Antibody Fv variants against a Paenibacillus helix-turn-helix transcriptional regulator

Target, a helix-turn-helix transcriptional regulator from Paenibacillus: MRVDRLLSMLLIISGKGAVTGKELAEHFEVSLRTIYRDIEKISEAGIPIASSSGKGGGYYIMDSYNISSLFLNRMRLIRL

Starting Fv, numbered sequentially along each chain: VH: QVQLQESGPGLVKPSQTLSLTCSFSGFSLPKDGVAVGWIRQPSGKGLEWLAYIMYGRPPVYNPSLKSRLTISKDTSKNQVSLKITSVTAADTAVYFCARVKFHAFAYWGQGTLVTVSS VL: DIQMTQSTSSLSASVGDRVTITCRASQRIDEKLAWYQQKPGKAVKLLIYYAGMLQSGVPSRFSGSGSGTDYTLTISSLQQEDFATYFCQQHYDYPLTFGQGTKLEIK

A model of the two together, with the target as the first chain:
């Protein structure tokens, strides 16, 4: 289910600090295009996800965000 | 609604410092996880990215111009500034500021022309 | 630096035509490709990012596709207001770089 994938992506990104779109695509066995759509939905839900450019870059959650907000974000993502 | 507006000097003499200000509304840097960047377009030519800045992260500069560029922010005023030192005629261009979204430029200002001339 | 090439500098079409504009990257960019519309006297508009994702408020007649190094912007039924210059931009690596533009002229 897409909601489960979105929450799993958020947890992976939060735990690793920086994760590439390719790594996420391989992990979930989906296309890059699917990952990019998922990232956009996470961003539209108000979660402060950002990216760094280049080969060593990836997606990360900005430092001001904490894990206690994951429950609220699940509710936001479900509404998408 | 997201709006950005550039302001600048119009005319700058060679070797001087060009200072630009981007004033924006409809978003804030600390709250939204976004960045503001600068792009320029010389007359009849293509677009060149200069720099961007995001709250809580170091500025990022185009390496070809890095030694001459300084970008800074004032989050309380919703402003981002760009300085270019030691300007030449090659720096004559329309300068745009834009809200950055995953390194694409989602919303642009109208642009401000800066002419470098004796 | 990643060079972005738009091999067609201008093209002409009629209202109602399907128009395709191409962009080639000098290396693979993982579909991190954006398209912009620039009209005289108006702010530049983002149309597409991530190669195929439509920006909010952009008409559905605009679409993007491509992978690897080759990307396209398509307008499925050209409208009078689509007269503009179109730029591609890679958002994969620094420095962020743009194509030279394709001017679309409506007959």
């Amino acid at each position: 289910m897409r909601v489960d994938r979105l929450l799993s992506m958020l947890l992976i990104i939060s735990g690793k600090g920086a994760v590439t779109g390719k790594e996420l695509a391989e992990h979930f066995e989906v296309s890059l295009r699917t990952i990019y759509r998922d990232i956009e939905k996470i961003s539209e839900a108000g979660i402060p996800i950002a990216s760094s450019s280049g080969k060593g870059g990836g997606y990360y959650i900005m430092d001001s965000y904490n894990i206690s907000s994951l429950f609220l974000n699940r509710m936001r993502l479900i509404r998408l | 609604q997201v709006q950005l507006q550039e302001s600048g000097p119009g005319l700058v003499k060679p070797s001087q410092t060009l200072s630009l200000t981007c004033s924006f509304s409809g978003f804030s840097l600390p709250k939204d996880g976004v960045a503001v960047g600068w792009i320029r377009q010389p007359s009849g030519k293509g677009l060149e990215w200069l720099a961007y800045i995001m709250y809580g992260r170091p500025p990022v500069y185009n390496p070809s111009l890095k030694s001459r560029l300084t970008i800074s922010k004032d989050t309380s005023k919703n402003q981002v500034s760009l300085k270019i030192t030691s300007v030449t005629a090659a720096d004559t261009a329309v300068y745009f500021c834009a809200r950055v979204k995953f390194h694409a430029f989602a919303y642009w200002g109208q642009g401000t022309l800066v002419t470098v001339s004796s | 630096d990643i060079q972005m090439t738009q091999s067609t500098s201008s093209l002409s079409a009629s209202v109602g035509d399907r128009v395709t504009i191409t962009c080639r990257a000098s290396q693979r960019i993982d579909e991190k490709l954006a398209w912009y519309q620039q009209k005289p006297g108006k702010a530049v508009k983002l149309l597409i990012y991530y190669a195929g994702m439509l920006q909010s408020g952009v008409p559905s007649r605009f679409s993007g596709s491509g992978s690897g190094t080759d990307y396209t912007l398509t307008i499925s039924s050209l409208q009078q207001e689509d007269f503009a210059t179109y730029f591609c931009q890679q958002h994969y690596d620094y420095p962020l770089t743009f194509g030279q533009g394709t001017k679309l002229e409506i007959k």

All structures and binding outcomes here were predicted, and none were measured.

1. According to the structural model, VH Arg57→Glu + VL Tyr50→Val greatly decreased binding relative to the starting Fv, the first parent. VH Arg57 had lain against target Tyr60 and hydrogen-bonded to it, while VL Tyr50 had rested on target Tyr36 and hydrogen-bonded to target Tyr59. The variant could not be placed reliably, and either the charge reversal or the lost ring could have been responsible.

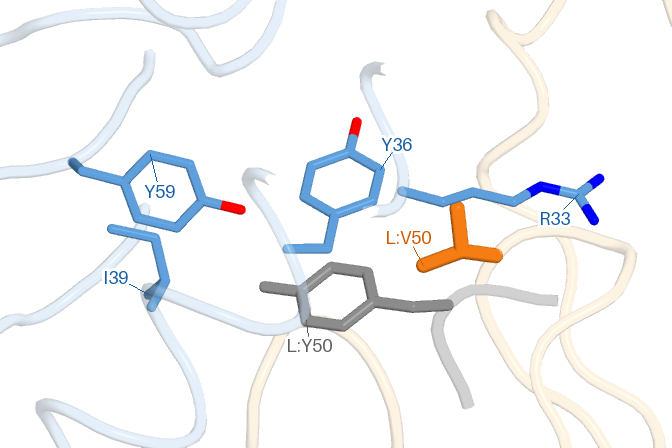
VL Tyr50→Val, with the old side chain gray, the new one orange, and target Arg33, Tyr36, Ile39 and Tyr59 blue. In every panel, a dashed line is a polar contact in that particular model; the text counts only contacts that most of the models share.

2. The design with VH Phe102→His was a far weaker predicted hit than the parent. The phenylalanine had sat among target Ile39, Ser43, Ile49, Ala50 and Tyr59. No dependable complex emerged with histidine, perhaps because a smaller, more polar ring covered this largely hydrophobic patch less well in the otherwise unchanged CDR-H3.

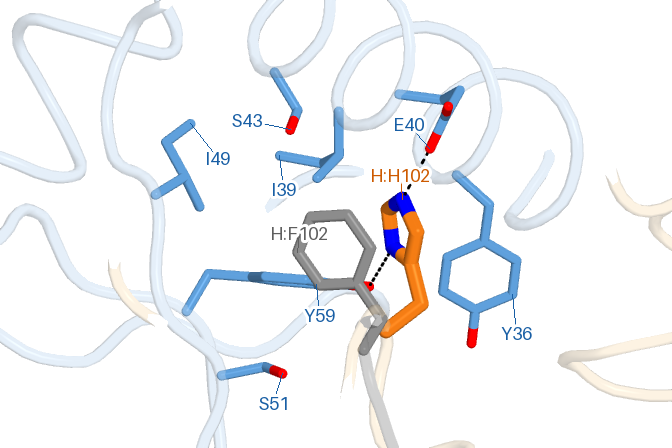
VH Phe102→His amid target Ile39, Ser43, Ile49, Ser51 and Tyr59.

3. For VH Phe102→His + VH Ala104→Tyr, the computed verdict was stabilizing for binding, and this became the parent. VH His102 kept most of the old packing and added a hydrogen bond to target Ser51. VH Tyr104 grazed target Glu40, where alanine had made no steady contact. VH Lys101 lost its salt bridge to target Glu40, and VH His103 its hydrogen bonds to target Ser51 and Ser53. Compared with design 2, the tyrosine made the difference, possibly by supporting the loop, since its own contact was so slight.

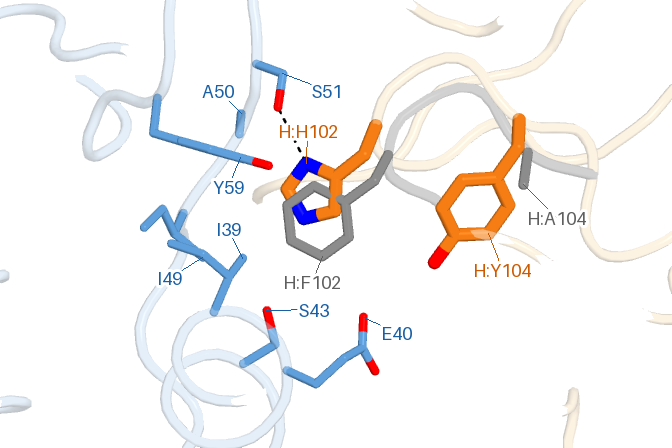
VH Phe102→His + VH Ala104→Tyr with target Ile39, Glu40, Ile49, Ala50, Ser51 and Tyr59.

4. Carrying VH His103→Arg + VL Asp93→Gln, the Fv was expected to bind far more weakly than the parent. VH His103 had packed against target Ser51 and Ser52, and VL Asp93 had skimmed target Ser53 and Gly54. A long, charged arginine may have fitted poorly there, but the modelled placement was too uncertain to tell.

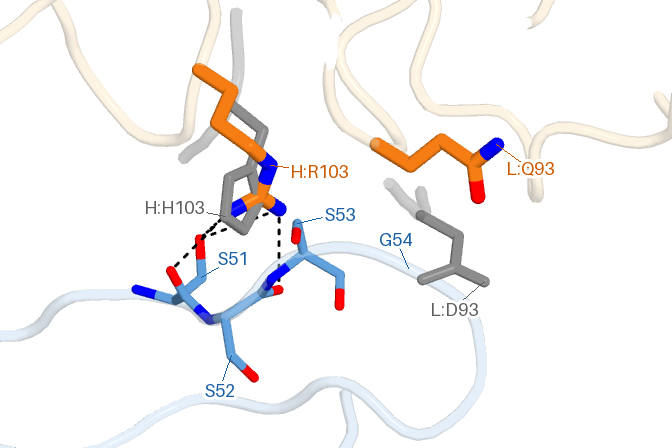
VH His103→Arg + VL Asp93→Gln beside target Ser51, Ser52, Ser53 and Gly54.

5. In the model, VH Met54→Phe + VL Glu31→Thr sharply reduced binding. VH Met54 had lightly touched target Ala50, Tyr60 and Met62, and VL Glu31 had formed a salt bridge with target Arg33. No convincing binding mode remained. Crowding by the rigid ring and removal of the charge were both plausible causes.

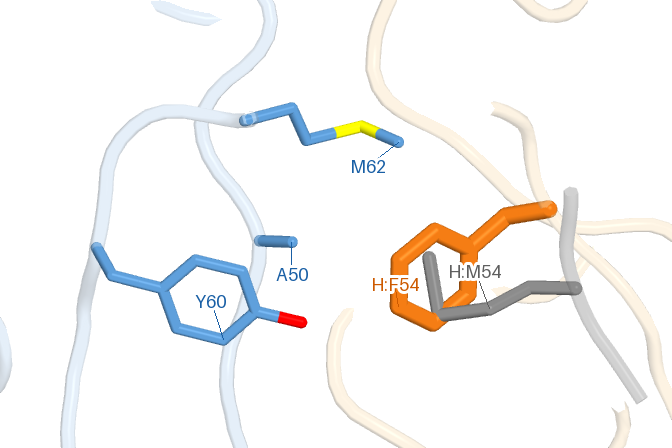
VH Met54→Phe near target Ala50, Tyr60 and Met62.

6. With VH Asp32→Met + VL Asp93→Leu, the design ranked as a much weaker predicted hit. VH position 32 traded a faint contact with target Met62 for packing against target Pro48. VL Leu93 settled on target Gly54, which aspartate had only brushed, and VH Lys101 regained its salt bridge to target Glu40. These contacts did not explain the drop.

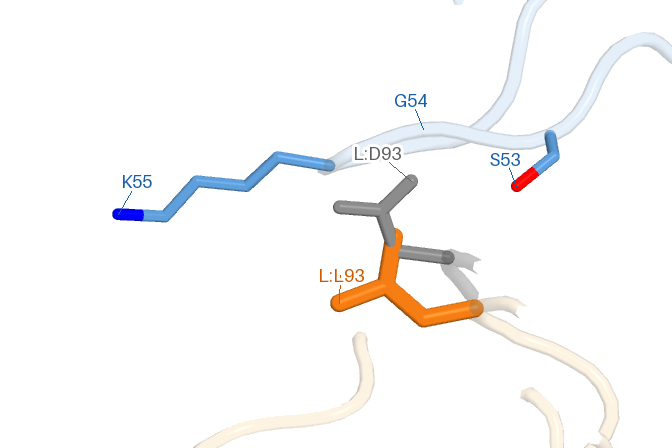
VL Asp93→Leu next to target Ser53, Gly54 and Lys55.

7. The prediction for VH Gly33→Tyr + VH Arg57→Met was strongly destabilizing for binding. VH Tyr33 leaned on target Pro48 and Met62, where glycine had made only marginal contacts. VH Met57, however, scarcely reached target Tyr60 and lacked arginine's hydrogen bond, while VL Tyr49 lost its bond to target Glu40. The added packing may not have repaid these losses.

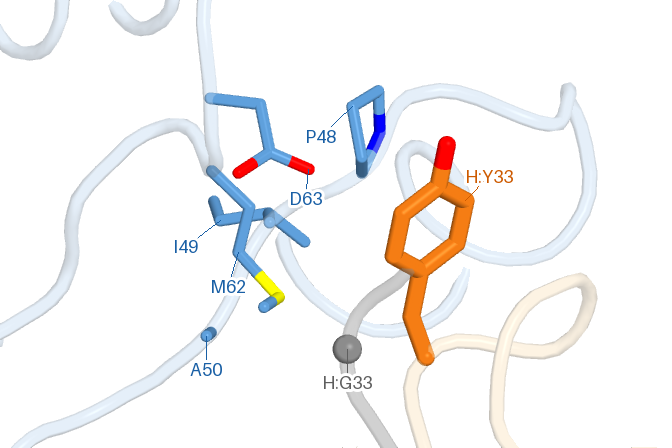
VH Gly33→Tyr with target Pro48, Ile49, Ala50 and Met62.

8. An Fv bearing VH Arg57→Tyr + VL Tyr92→Leu was predicted to be a far weaker binder than the parent. VH Tyr57 still lay against target Tyr60, without the hydrogen bond, and VL Leu92 preserved a backbone hydrogen bond to target Ser53. VH His103 gained a bond to that serine, but VL Asp30 left target Leu32 and VL Tyr49 lost its bond to target Glu40, suggesting a wider shift in fit.

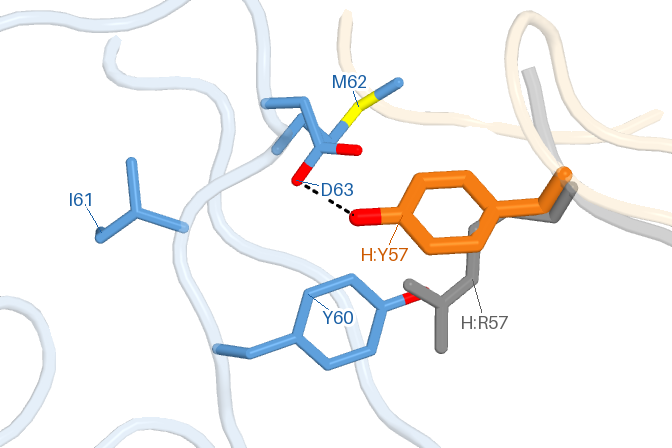
VH Arg57→Tyr alongside target Tyr60, Ile61, Met62 and Asp63.

9. According to the model, VH Met54→Ile increased binding, and it was carried forward. Like methionine, isoleucine in this CDR-H2 position only grazed target Ala50, Tyr60 and Met62. VH His103 gained packing against target Ser53, while VH Arg57 lost its hydrogen bond to target Tyr60. The contacts gave no clear explanation, though a less flexible, branched side chain may have steadied the loop.

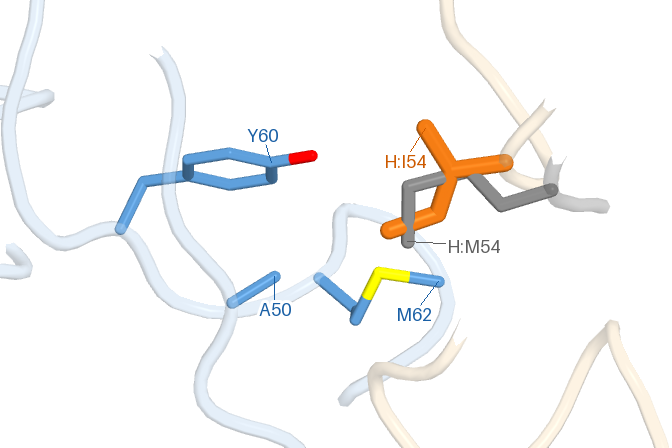
VH Met54→Ile near target Ala50, Tyr60 and Met62.

10. The design with VH Pro30→Ser + VL Tyr94→Thr was a stronger predicted hit and became the parent. VH position 30 lost its backbone hydrogen bond to target Ser64, and VL position 94 gave up both packing and a hydrogen bond at target Ser53. CDR-H3 also loosened against target Ser51 through Ser53. In exchange, VH Tyr55 met target Met62, VH Val60 met target Ser53, and VL Lys32 bonded to the backbone of target Gly56. The Fv apparently reseated itself, though neither substitution could be credited alone.

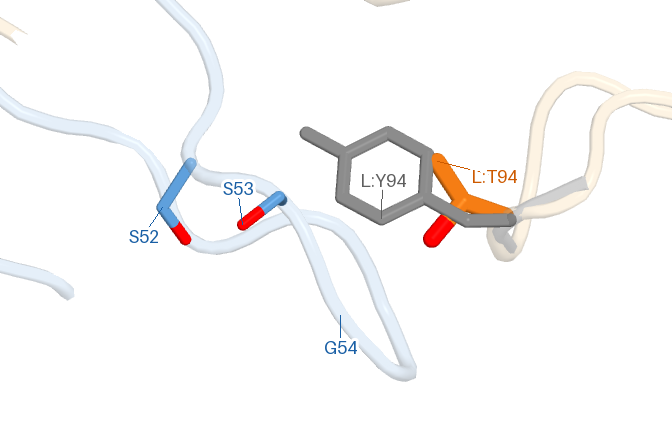
VL Tyr94→Thr beside target Ser52, Ser53 and Gly54.

11. For VH Lys101→Phe + VL Tyr50→Trp, the computed verdict was heavily destabilizing for binding. VH Lys101 had only brushed target Ser43, whereas VL Tyr50 had engaged target Tyr36 and Tyr59. Tryptophan's extra bulk and missing hydroxyl may have mattered, but the complex was unreliable and the phenylalanine could also have contributed.

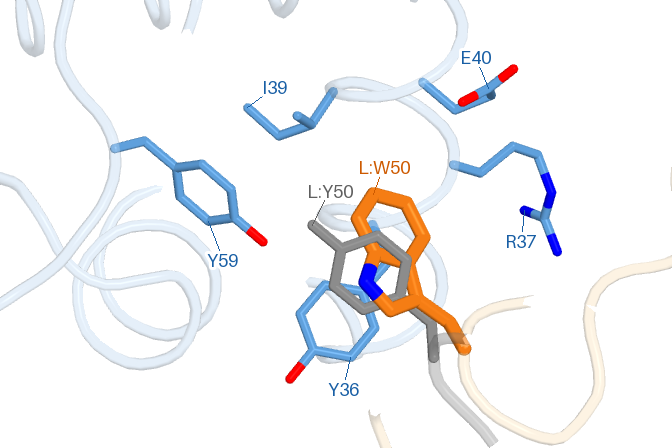
VL Tyr50→Trp among target Tyr36, Arg37, Ile39, Glu40 and Tyr59.

12. Carrying VL Glu31→Asp, the Fv was expected to bind about as well as the parent, which was retained. Glutamate had made glancing contacts with target Leu32, Arg33 and Tyr36, while the shorter aspartate packed and formed a salt bridge with target Arg33. VL Asp30 also paired with target Lys22, and the VL Gly66 backbone bonded to target Arg33. The cost of shedding water may have cancelled these polar gains.

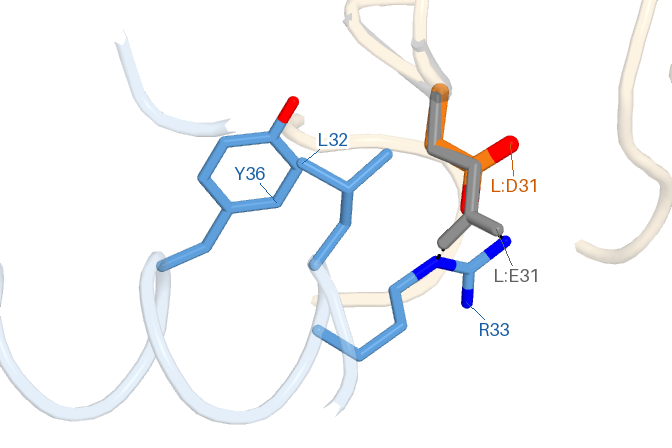
VL Glu31→Asp with target Leu32, Arg33 and Tyr36.

13. Modelled binding fell steeply with VH Arg57→Pro + VL Glu31→Trp. In the parent, VH Arg57 lay on target Tyr60 and formed a salt bridge with target Asp63, and VL Glu31 sat near target Arg33. No trustworthy arrangement emerged. Proline removed a charge and may have distorted CDR-H2, while tryptophan may have crowded CDR-L1.

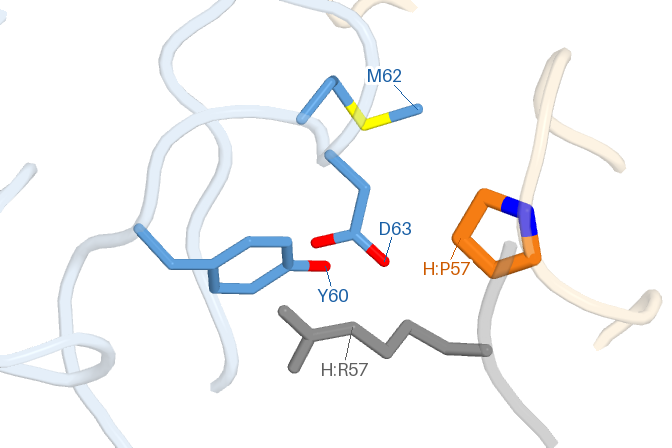
VH Arg57→Pro next to target Tyr60, Met62 and Asp63.

14. With VL Tyr49→Leu + VL Tyr92→Pro, the design was a weaker predicted hit than the parent. The framework leucine lost tyrosine's hydrogen bond and most of its packing at target Glu40. Proline, which has no backbone NH, gave up the main-chain bond to target Gly56 and close packing on that loop. VL Lys32 and Tyr50 lost hydrogen bonds too. New links from VH Tyr104 to target Glu40 and VL Asp30 to target Lys22 apparently did not compensate.

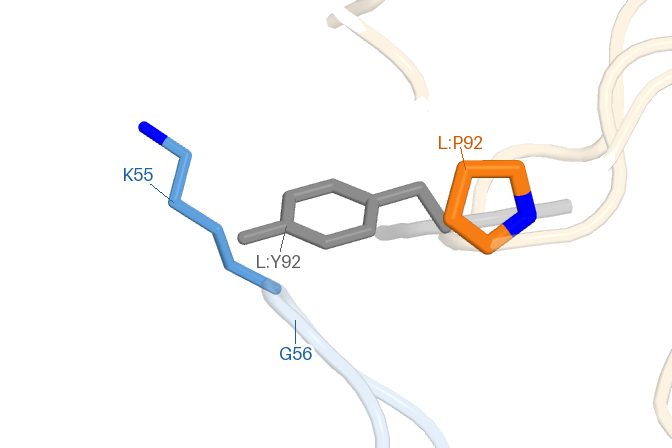
VL Tyr92→Pro beside target Lys55 and Gly56.

15. The prediction for VH His103→Asn was neutral for binding, so the parent stayed. Histidine had loosely bordered target Ser51 through Ser53 and Gly57, whereas asparagine hydrogen-bonded to the backbone of target Ser52. VL Lys32 and Tyr92 also gained bonds to the backbone of target Gly57. These may simply have replaced bonds to water.

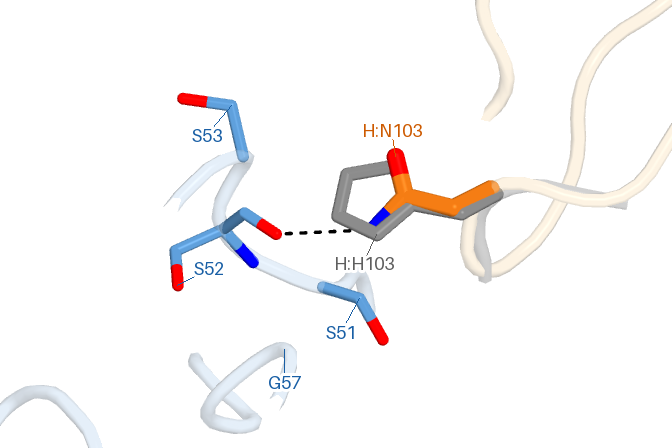
VH His103→Asn near target Ser51, Ser52, Ser53 and Gly57.

16. Bearing VH His102→Leu + VL Lys32→Ser, the Fv was predicted to bind more weakly than the parent. Leucine kept contact with target Ala50 and Tyr59, but lost target Ile39, Ile49 and the hydrogen bond to Ser51. The short serine hardly reached target Tyr36 and lacked lysine's bond to target Gly56. VL Tyr49 and Tyr92 also lost contacts, so the cost may have been spread across the interface.

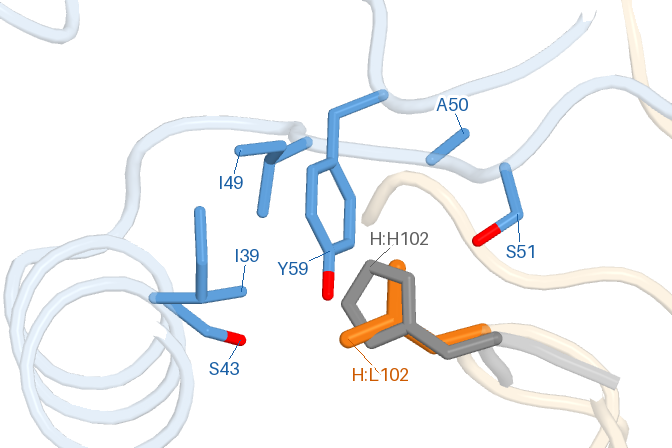
VH His102→Leu amid target Ile39, Ile49, Ala50, Ser51 and Tyr59.

Design 10 was the best overall, with a confidently modelled interface and far better predicted binding than the start. It carried VH Pro30→Ser + VH Met54→Ile + VH Phe102→His + VH Ala104→Tyr + VL Tyr94→Thr.

Its sequence: VH: QVQLQESGPGLVKPSQTLSLTCSFSGFSLSKDGVAVGWIRQPSGKGLEWLAYIIYGRPPVYNPSLKSRLTISKDTSKNQVSLKITSVTAADTAVYFCARVKHHYFAYWGQGTLVTVSS VL: DIQMTQSTSSLSASVGDRVTITCRASQRIDEKLAWYQQKPGKAVKLLIYYAGMLQSGVPSRFSGSGSGTDYTLTISSLQQEDFATYFCQQHYDTPLTFGQGTKLEIK

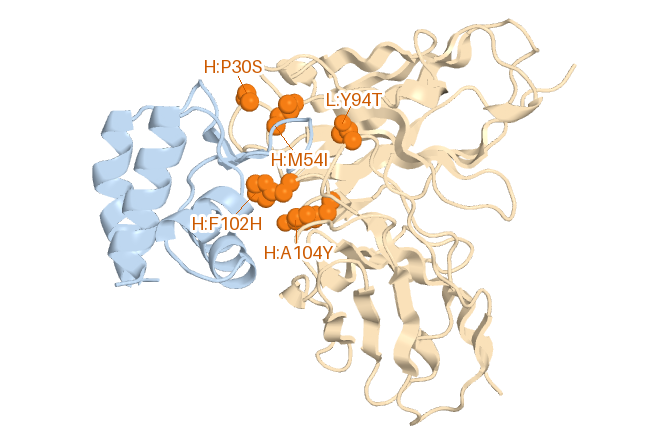
The whole final complex, with the target pale blue, the Fv pale orange and side chains that differ from the start as orange spheres.

Against this target, the predictions favored a ring at VH 102 on the patch formed by target Ile39, Ile49, Ala50 and Tyr59. Histidine added a bond to target Ser51, but did well only alongside VH Tyr104. In CDR-H2, isoleucine was preferred to methionine at VH 54, while VH Tyr55 covered target Met62 and the long, positive VH Arg57 spanned target Tyr60 and Asp63.

The favored VL combined packing with hydrogen bonding: Tyr49 at target Glu40, Tyr50 at target Tyr36 and Tyr59, Asp30 at target Leu32 and Tyr36, and Lys32, Tyr92 and Asp93 along the backbone of target Lys55 and Gly56. Either acidic residue suited VL 31, and either histidine or asparagine suited VH 103.

The predictions disfavored designs replacing VH Arg57 or VL Lys32, Tyr49, Tyr50, Tyr92 or Asp93, although all those substitutions came in pairs. The same caveat applied to added bulk at VH 33, 54, 101 and 103. Extra polar contacts alone did not reliably improve predicted binding.